The starting design was a 92-residue helical minibinder against a response regulator transcription factor from Actinomycetes, possibly a single domain of that protein. All structures and outcomes here were computed, and none was measured experimentally.

Target sequence: ATPAGNRARELARLAGQRSPGSTTGGQVELTAREREVARLAAQGLRTRDIAGRLRVSPRTVDTHLAHIYGKLGVSSRVELVRLLSVAP

Starting binder: MSEKERIERQIKGIEKFTNDEGVNLEEYIALFKSTIQYKEVFLERVRRLKKKGKLSKKLEKKVKKALKRLIKYINRLIKEIIKKYEEEVKKQ

Predicted starting complex, target first:
């Protein structure tokens, strides 16, 4: 199977699954990209700087931040930093 | 923050980010994975609130509307991924 074909199969599998990248014991795990965005945000980088670093649009960074905030139940960068500093 | 507040915050997020578009294949895949996990967290919170008997009909209506919107967004991401994948294969 080609790398591209493997990617399509994986996406079809994930789309059909209920809990890809599942939570365990009520804890929420971030995706790899979300962790990368969260780490840069915790370092004080603004959306524009994160977008430049990751070579994506600022709107895409905002989407990842929205996902992070919603999944973790936080509403601000300060809350995010606090939560990340106490995570196991 | 209560589970109800977490659910309502996710609904608000869904209303905003489902208007966003990615740029390239790698980013569409990242958005897809992130959105799938977002949906699973959302549904688990709704399930827990419903189990506690605290899912009002008003909130349930909002949840159903948000979930439909989220699923449409996920389907759009899948379509864009397939499209971008086909474009990359053609270049090879």
């Amino acid at each position: 199977a080609t790398p591209a074909g493997n990617r399509a199969r994986e996406l079809a599998r994930l789309a059909g699954q209920r809990s890809p990248g599942s939570t365990t014991g009520g804890q929420v795990e971030l995706t790899a990209r979300e962790r990368e965005v969260a780490r840069l945000a915790a370092q004080g980088l603004r959306t524009r700087d994160i977008a430049g670093r990751l070579r994506v649009s600022p709107r895409t960074v905002d989407t990842h931040l929205a996902h992070i905030y919603g999944k973790l139940g936080v509403s601000s960068r300060v809350e995010l930093v606090r939560l990340l500093s106490v995570a196991p | 923050m209560s589970e109800k507040e977490r659910i309502e915050r996710q609904i608000k997020g869904i209303e905003k980010f489902t208007n966003d578009e990615g740029v390239n294949l790698e980013e569409y895949i990242a958005l897809f994975k992130s959105t799938i996990q977002y949906k699973e967290v959302f549904l688990e919170r709704v399930r827990r609130l419903k189990k506690k008997g605290k899912l009002s009909k008003k909130l349930e209506k909002k949840v159903k509307k948000a979930l439909k919107r989220l699923i449409k967004y996920i389907n759009r991401l899948i379509k864009e991924i397939i499209k971008k994948y086909e474009e990359e294969v053609k270049k090879q």

The binder's second helix lay across target Arg33, Glu34 and the helical stretch from Thr60 to Lys71, also reaching the target's N-terminal region. Its first helix met target Gly70, Gly73 and Ser75, and the connecting loop sat against target Thr63 and His67. Each round tested a substitution on the incumbent, the best design so far.

## Round 1: Y38N

Predicted binding strength for the Y38N variant was far lower than for the incumbent. Binder Tyr38, in the second helix, had rested against target His67, and with asparagine no reliable pose emerged. The small amide probably could not replace the ring's broad surface.

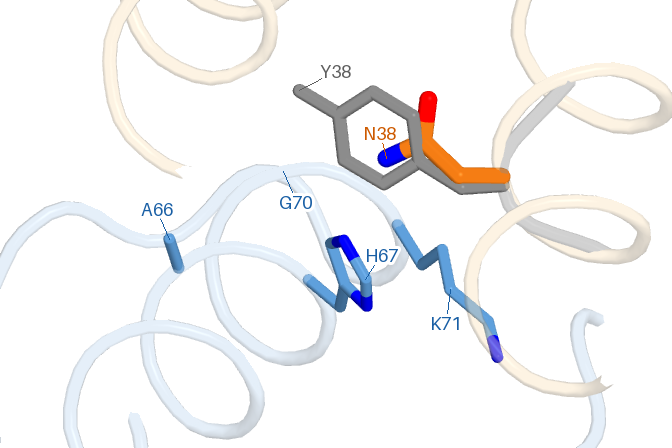
Y38N overlaid on the earlier pose, with the old side chain gray, the new one orange, and target Ala66, His67, Gly70 and Lys71 blue. Throughout, dashed lines are the polar contacts of just the one model drawn; the text goes by what most predictions agree on, which may be fewer bonds.

## Round 2: V89L

Modelled binding, given V89L, dropped sharply. Binder Val89, in the third helix, had only grazed target Ala4, yet the leucine variant could not be placed with confidence. So marginal a contact did not explain the loss.

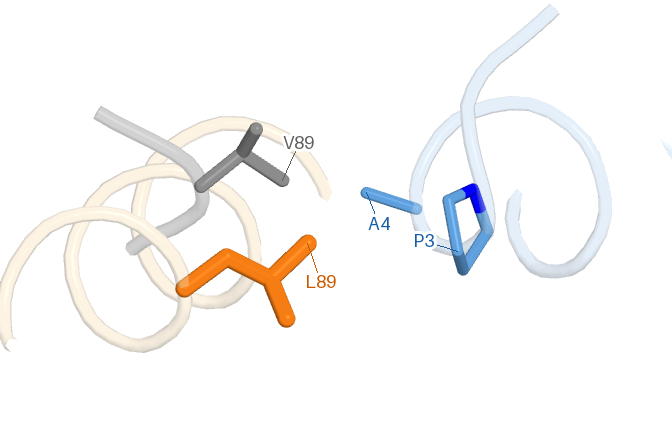
V89L beside target Pro3 and Ala4.

## Round 3: F17Y

For F17Y, predicted binding was higher, and the variant became the incumbent. In the binder's loop, Phe17 had lain against target Thr63 and His67, whereas tyrosine met Asp62, Thr63 and Ala66. Binder Ser34 stopped packing against target His67. The hydroxyl may have suited this partly polar patch, though no hydrogen bond appeared.

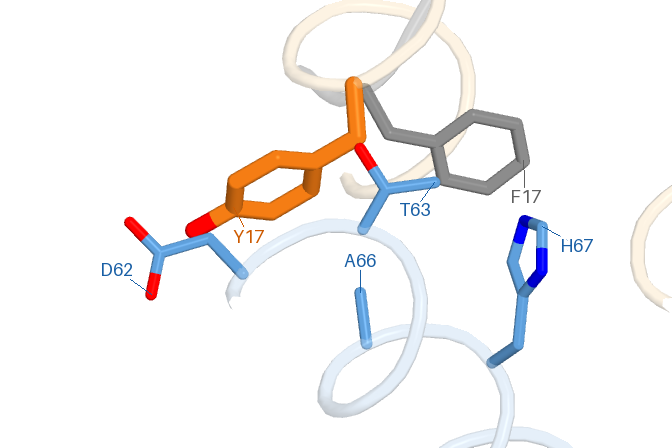
F17Y with target Asp62, Thr63, Ala66 and His67.

## Round 4: L31A

Computed binding strength for L31A fell far below the incumbent's. Binder Leu31, in the second helix, had nestled among target Thr60, Thr63 and His64. Alanine gave no dependable pose, presumably because a methyl group left that space unfilled.

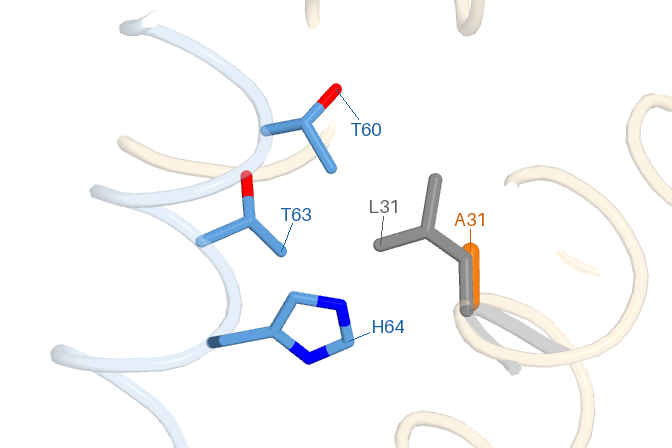
L31A overlaid on the earlier pose, with target Thr60, Thr63 and His64.

## Round 5: Q37S

Predicted binding rose with Q37S, which was carried forward. From the second helix, binder Gln37 had hydrogen-bonded to the backbone of target Gly21 and Glu29, and had both bonded to and leaned on Lys71. Serine kept just the Gly21 and Lys71 bonds, suggesting that a compact polar group fitted more easily.

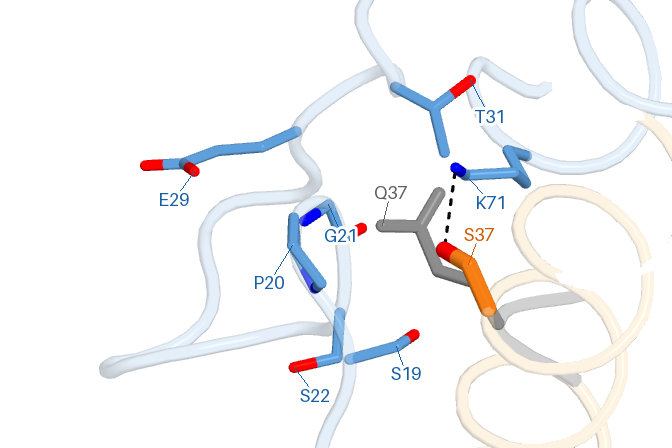
Q37S among target Ser19 to Ser22, Glu29, Thr31 and Lys71.

## Round 6: E27D

For E27D, modelled binding was lower. Binder Glu27, in the second helix, had formed a salt bridge with target Arg33, touched Val56 and Thr60, and hydrogen-bonded to His64. Aspartate retained only Arg33 and Val56, apparently being too short for the rest. A new bond from binder Glu40 to target Ser22 did not compensate.

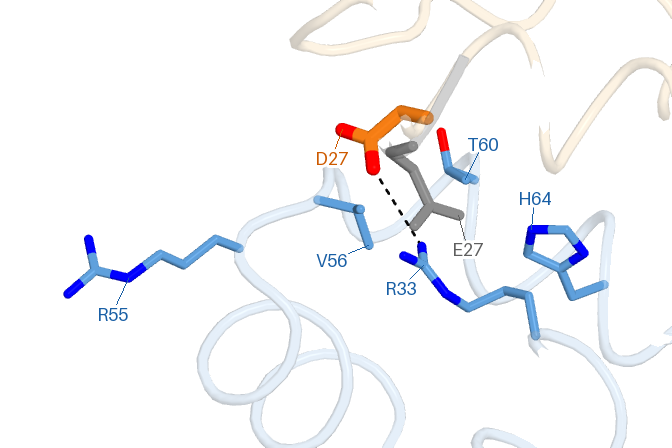
E27D with target Arg33, Arg55, Val56, Thr60 and His64.

## Round 7: Y17H

Predicted binding strength for Y17H seemed level with the incumbent, so tyrosine stayed. Histidine covered the same target residues, Asp62, Thr63 and Ala66, plausibly as one polar ring standing in for another. Binder Glu40 lost contact with target Arg18.

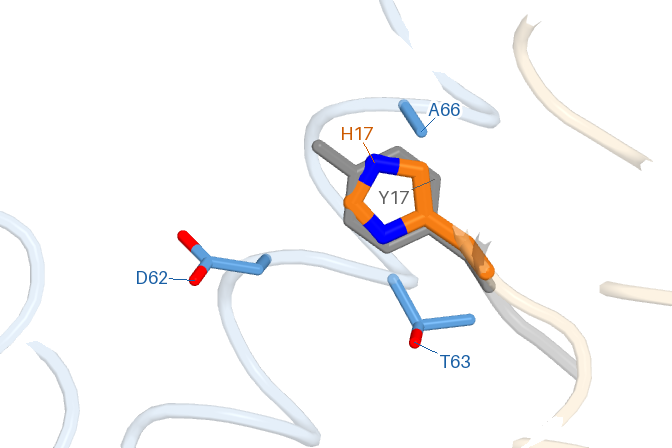
Y17H against target Asp62, Thr63 and Ala66.

## Round 8: Y17V

Computed binding, given Y17V, stayed about level, and tyrosine again remained. Valine made no lasting target contact, so the ring appeared dispensable in this design. Elsewhere, gains may have offset losses: the backbone of binder Asn19 bonded to target Arg59 and binder Thr35 met target His67, while binder Ile36 and Glu40 left target Ala15 and Arg18, respectively.

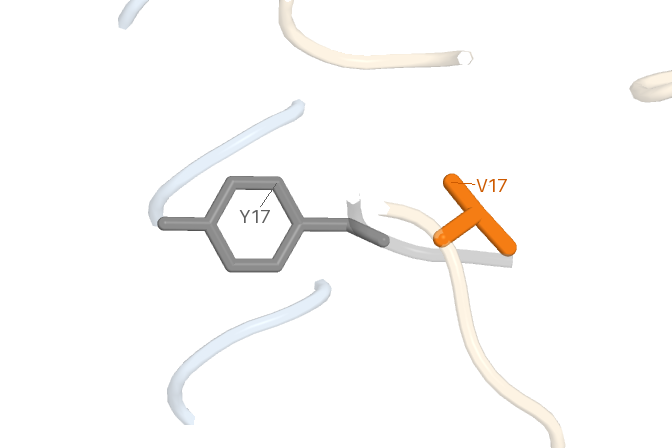
Y17V, with the old binder overlaid on the new pose and no target residue near enough to draw.

## Round 9: F32R

For F32R, predicted binding was much lower. Binder Phe32, in the second helix, had covered target Leu11 and Ala15, and arginine left the pose uncertain. A charged group was probably a poor match for that nonpolar patch.

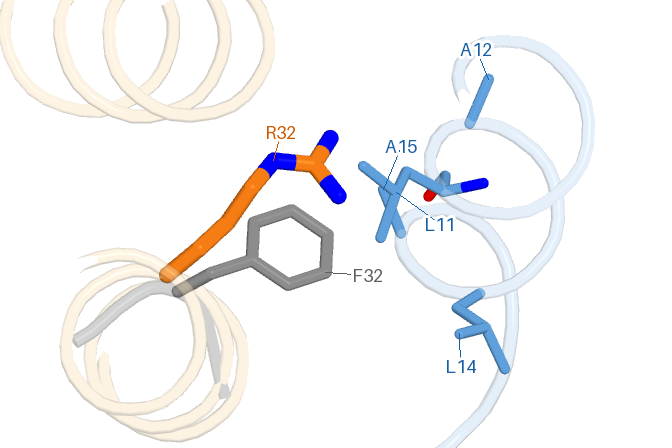
F32R overlaid on the earlier pose, with target Leu11, Ala12, Leu14 and Ala15.

## Round 10: Y38D

Modelled binding strength for Y38D was far below the incumbent's. Binder Tyr38 now spanned target His67, Gly70 and Lys71. Aspartate yielded no convincing pose despite the nearby lysine, suggesting that charge could not replace the ring's packing.

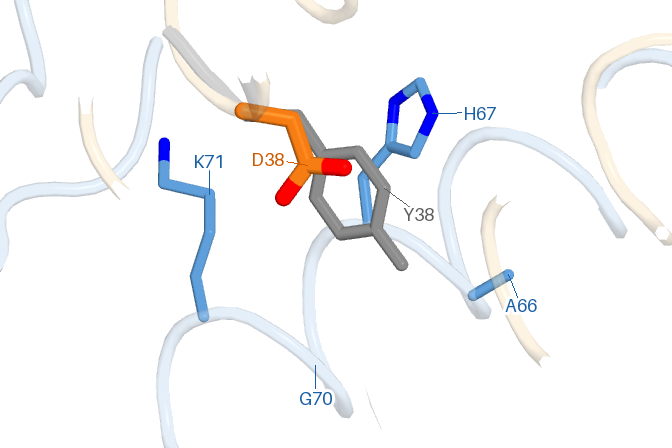
Y38D overlaid on the earlier pose, with target Ala66, His67, Gly70 and Lys71.

## Round 11: E40K

Predicted binding held roughly level with E40K, which was not kept. Binder Glu40, in the second helix, had touched target Arg18 and Ser22, while lysine hydrogen-bonded to the backbone of target Ala15. The sign of the charge seemed to matter little here.

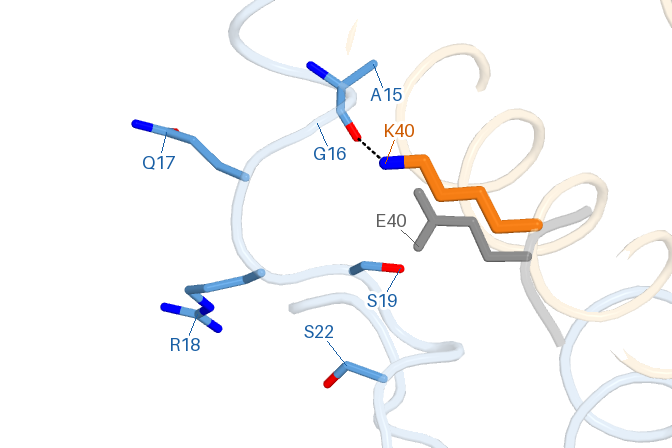
E40K near target Ala15 to Ser19 and Ser22.

## Round 12: Y38V

For Y38V, computed binding was far lower. Removing the ring from target His67, Gly70 and Lys71 again left no trustworthy pose. Hydrophobicity alone appeared insufficient without tyrosine's size and flat face.

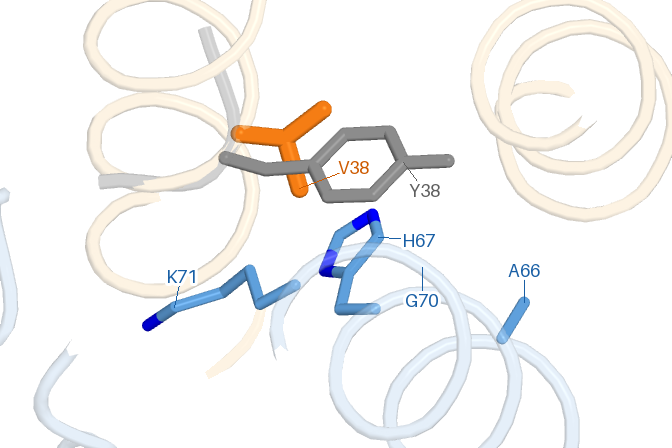
Y38V overlaid on the earlier pose, with target Ala66, His67, Gly70 and Lys71.

## Round 13: S37Y

Predicted binding strength for S37Y was much lower than for the incumbent. Binder Ser37 had bonded to target Lys71 and the Gly21 backbone, and the tyrosine variant found no clear placement. A site that accepted glutamine and favored serine was probably too cramped for a ring.

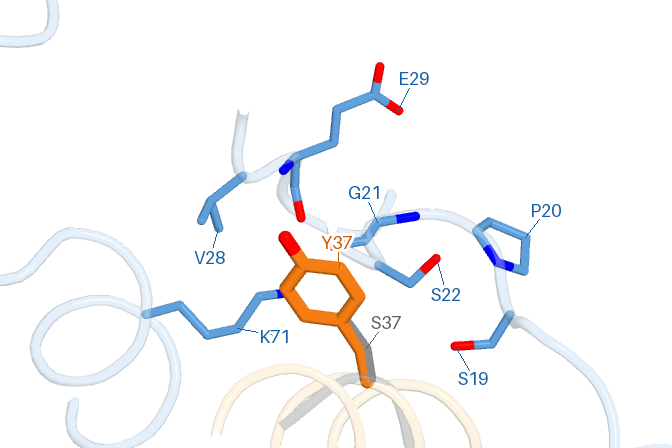
S37Y overlaid on the earlier pose, with target Ser19 to Ser22, Val28, Glu29 and Lys71.

## Round 14: R45Y

Modelled binding, given R45Y, dropped steeply. Binder Arg45, in the second helix, had hydrogen-bonded to the backbone of target Gly70 and Lys71. Tyrosine held no stable contact, likely lacking arginine's flexible reach and multiple donors. The binder shifted, its Phe32 leaving target Leu11 and Ala15 and its Ile36 leaving Ala15.

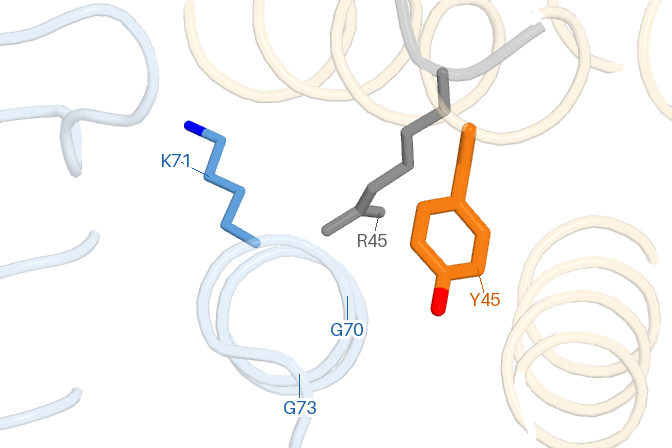
R45Y beside target Gly70, Lys71 and Gly73.

## Round 15: D20E

For D20E, predicted binding was higher, making this the new incumbent. In the binder's loop, Asp20 had hydrogen-bonded to target Thr63, and glutamate bonded to Thr60 as well, presumably through its extra length. Binder Tyr17 left target Asp62 and Ala66 to pack against and hydrogen-bond with His67, which may also have helped. Binder Glu40 lost target Arg18.

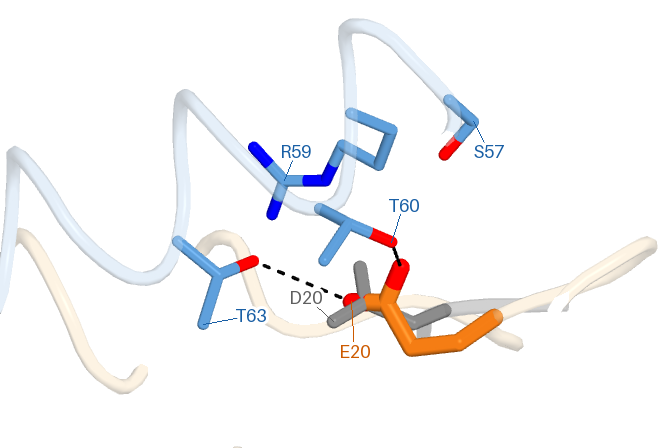
D20E with target Ser57, Arg59, Thr60 and Thr63.

## Round 16: Y38N

Computed binding strength for Y38N, repeated on the updated incumbent, was again far lower. Without tyrosine against target His67, Gly70 and Lys71, no reliable complex emerged. The accumulated substitutions apparently had not eased the dependence on this ring.

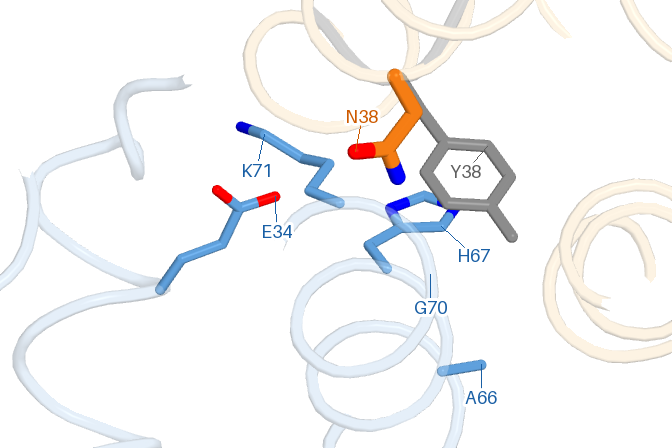
Y38N overlaid on the earlier pose, with target Glu34, Ala66, His67, Gly70 and Lys71.

## Round 17: Q10N

Predicted binding fell sharply with Q10N. Binder Gln10, in the first helix, had rested on target Gly70, which the shorter asparagine scarcely reached. The pose moved, separating binder Tyr17 from target His67 and breaking the bond from binder Glu20 to target Thr60. Glutamine may have braced the binder's orientation.

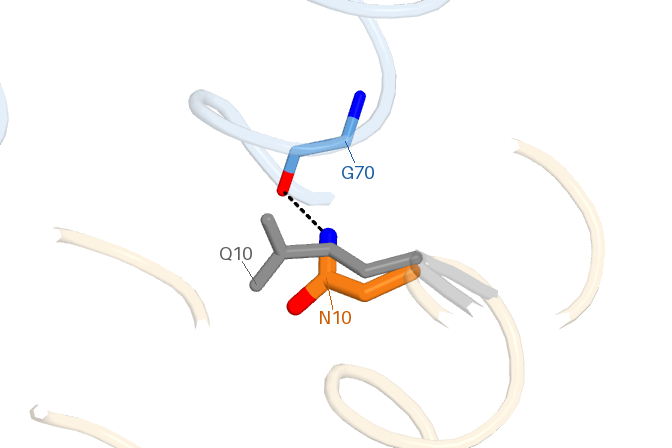
Q10N near target Gly70, with the old binder overlaid on the new pose.

## Round 18: Y17M

For Y17M, modelled binding was lower. Methionine still lay against target His67 but lost tyrosine's hydrogen bond, while binder Glu20 gained contact with target Arg59. That bond had appeared only with D20E, which might explain why replacing tyrosine had been tolerated earlier.

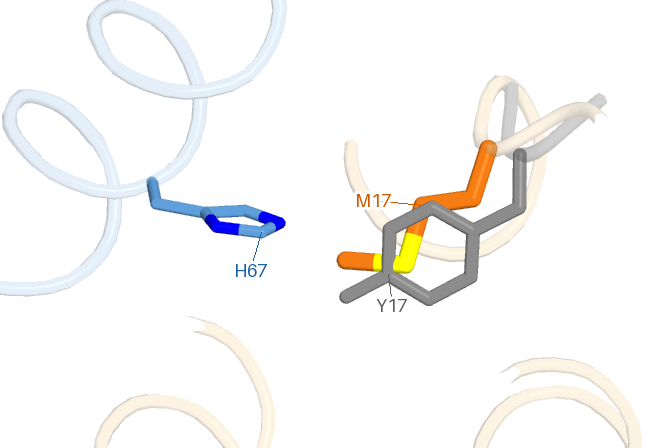
Y17M beside target His67, with the old binder overlaid on the new pose.

## Round 19: E27G

Predicted binding strength for E27G was far below the incumbent's. Glycine removed the side chain that had engaged target Arg33, Val56, Thr60 and His64, and the pose became unreliable. It may also have loosened the binder's second helix.

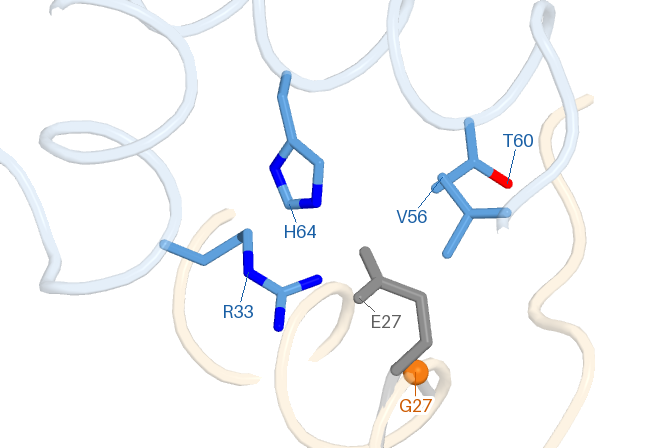
E27G overlaid on the earlier pose, with target Arg33, Val56, Thr60 and His64.

## The resulting design

The best design combined F17Y, Q37S and D20E. It was predicted to bind far better than the start, with a confidently modelled interface.

Final binder: MSEKERIERQIKGIEKYTNEEGVNLEEYIALFKSTISYKEVFLERVRRLKKKGKLSKKLEKKVKKALKRLIKYINRLIKEIIKKYEEEVKKQ

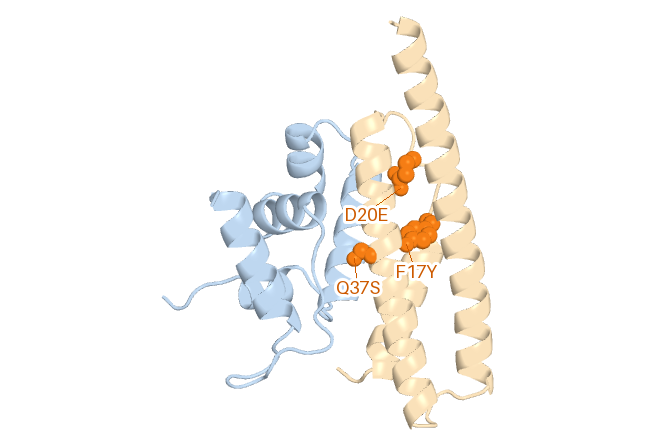
The final complex, with the target pale blue, the binder pale orange, and the F17Y, Q37S and D20E side chains as orange spheres.

The predictions favored an interface carried by the binder's second helix: a large aromatic at 38 against target His67, Gly70 and Lys71, bulky nonpolar residues at 31 and 32, a long acid at 27 spanning target Arg33 and His64, and arginine at 45 to reach the target backbone. A small polar residue suited binder position 37, while 40 tolerated either charge. Outside that helix, they favored glutamine at 10 against target Gly70, glutamate at 20 for target Thr60 and Thr63, and, alongside that glutamate, tyrosine at 17 to bond with target His67.

They disfavored shortening binder residues 10, 27, 31 or 38, placing tyrosine at 37 or 45, and putting arginine at 32, although Phe32 was not among the final interface contacts. Leucine at 89 was also strongly disfavored, for reasons the contacts did not reveal.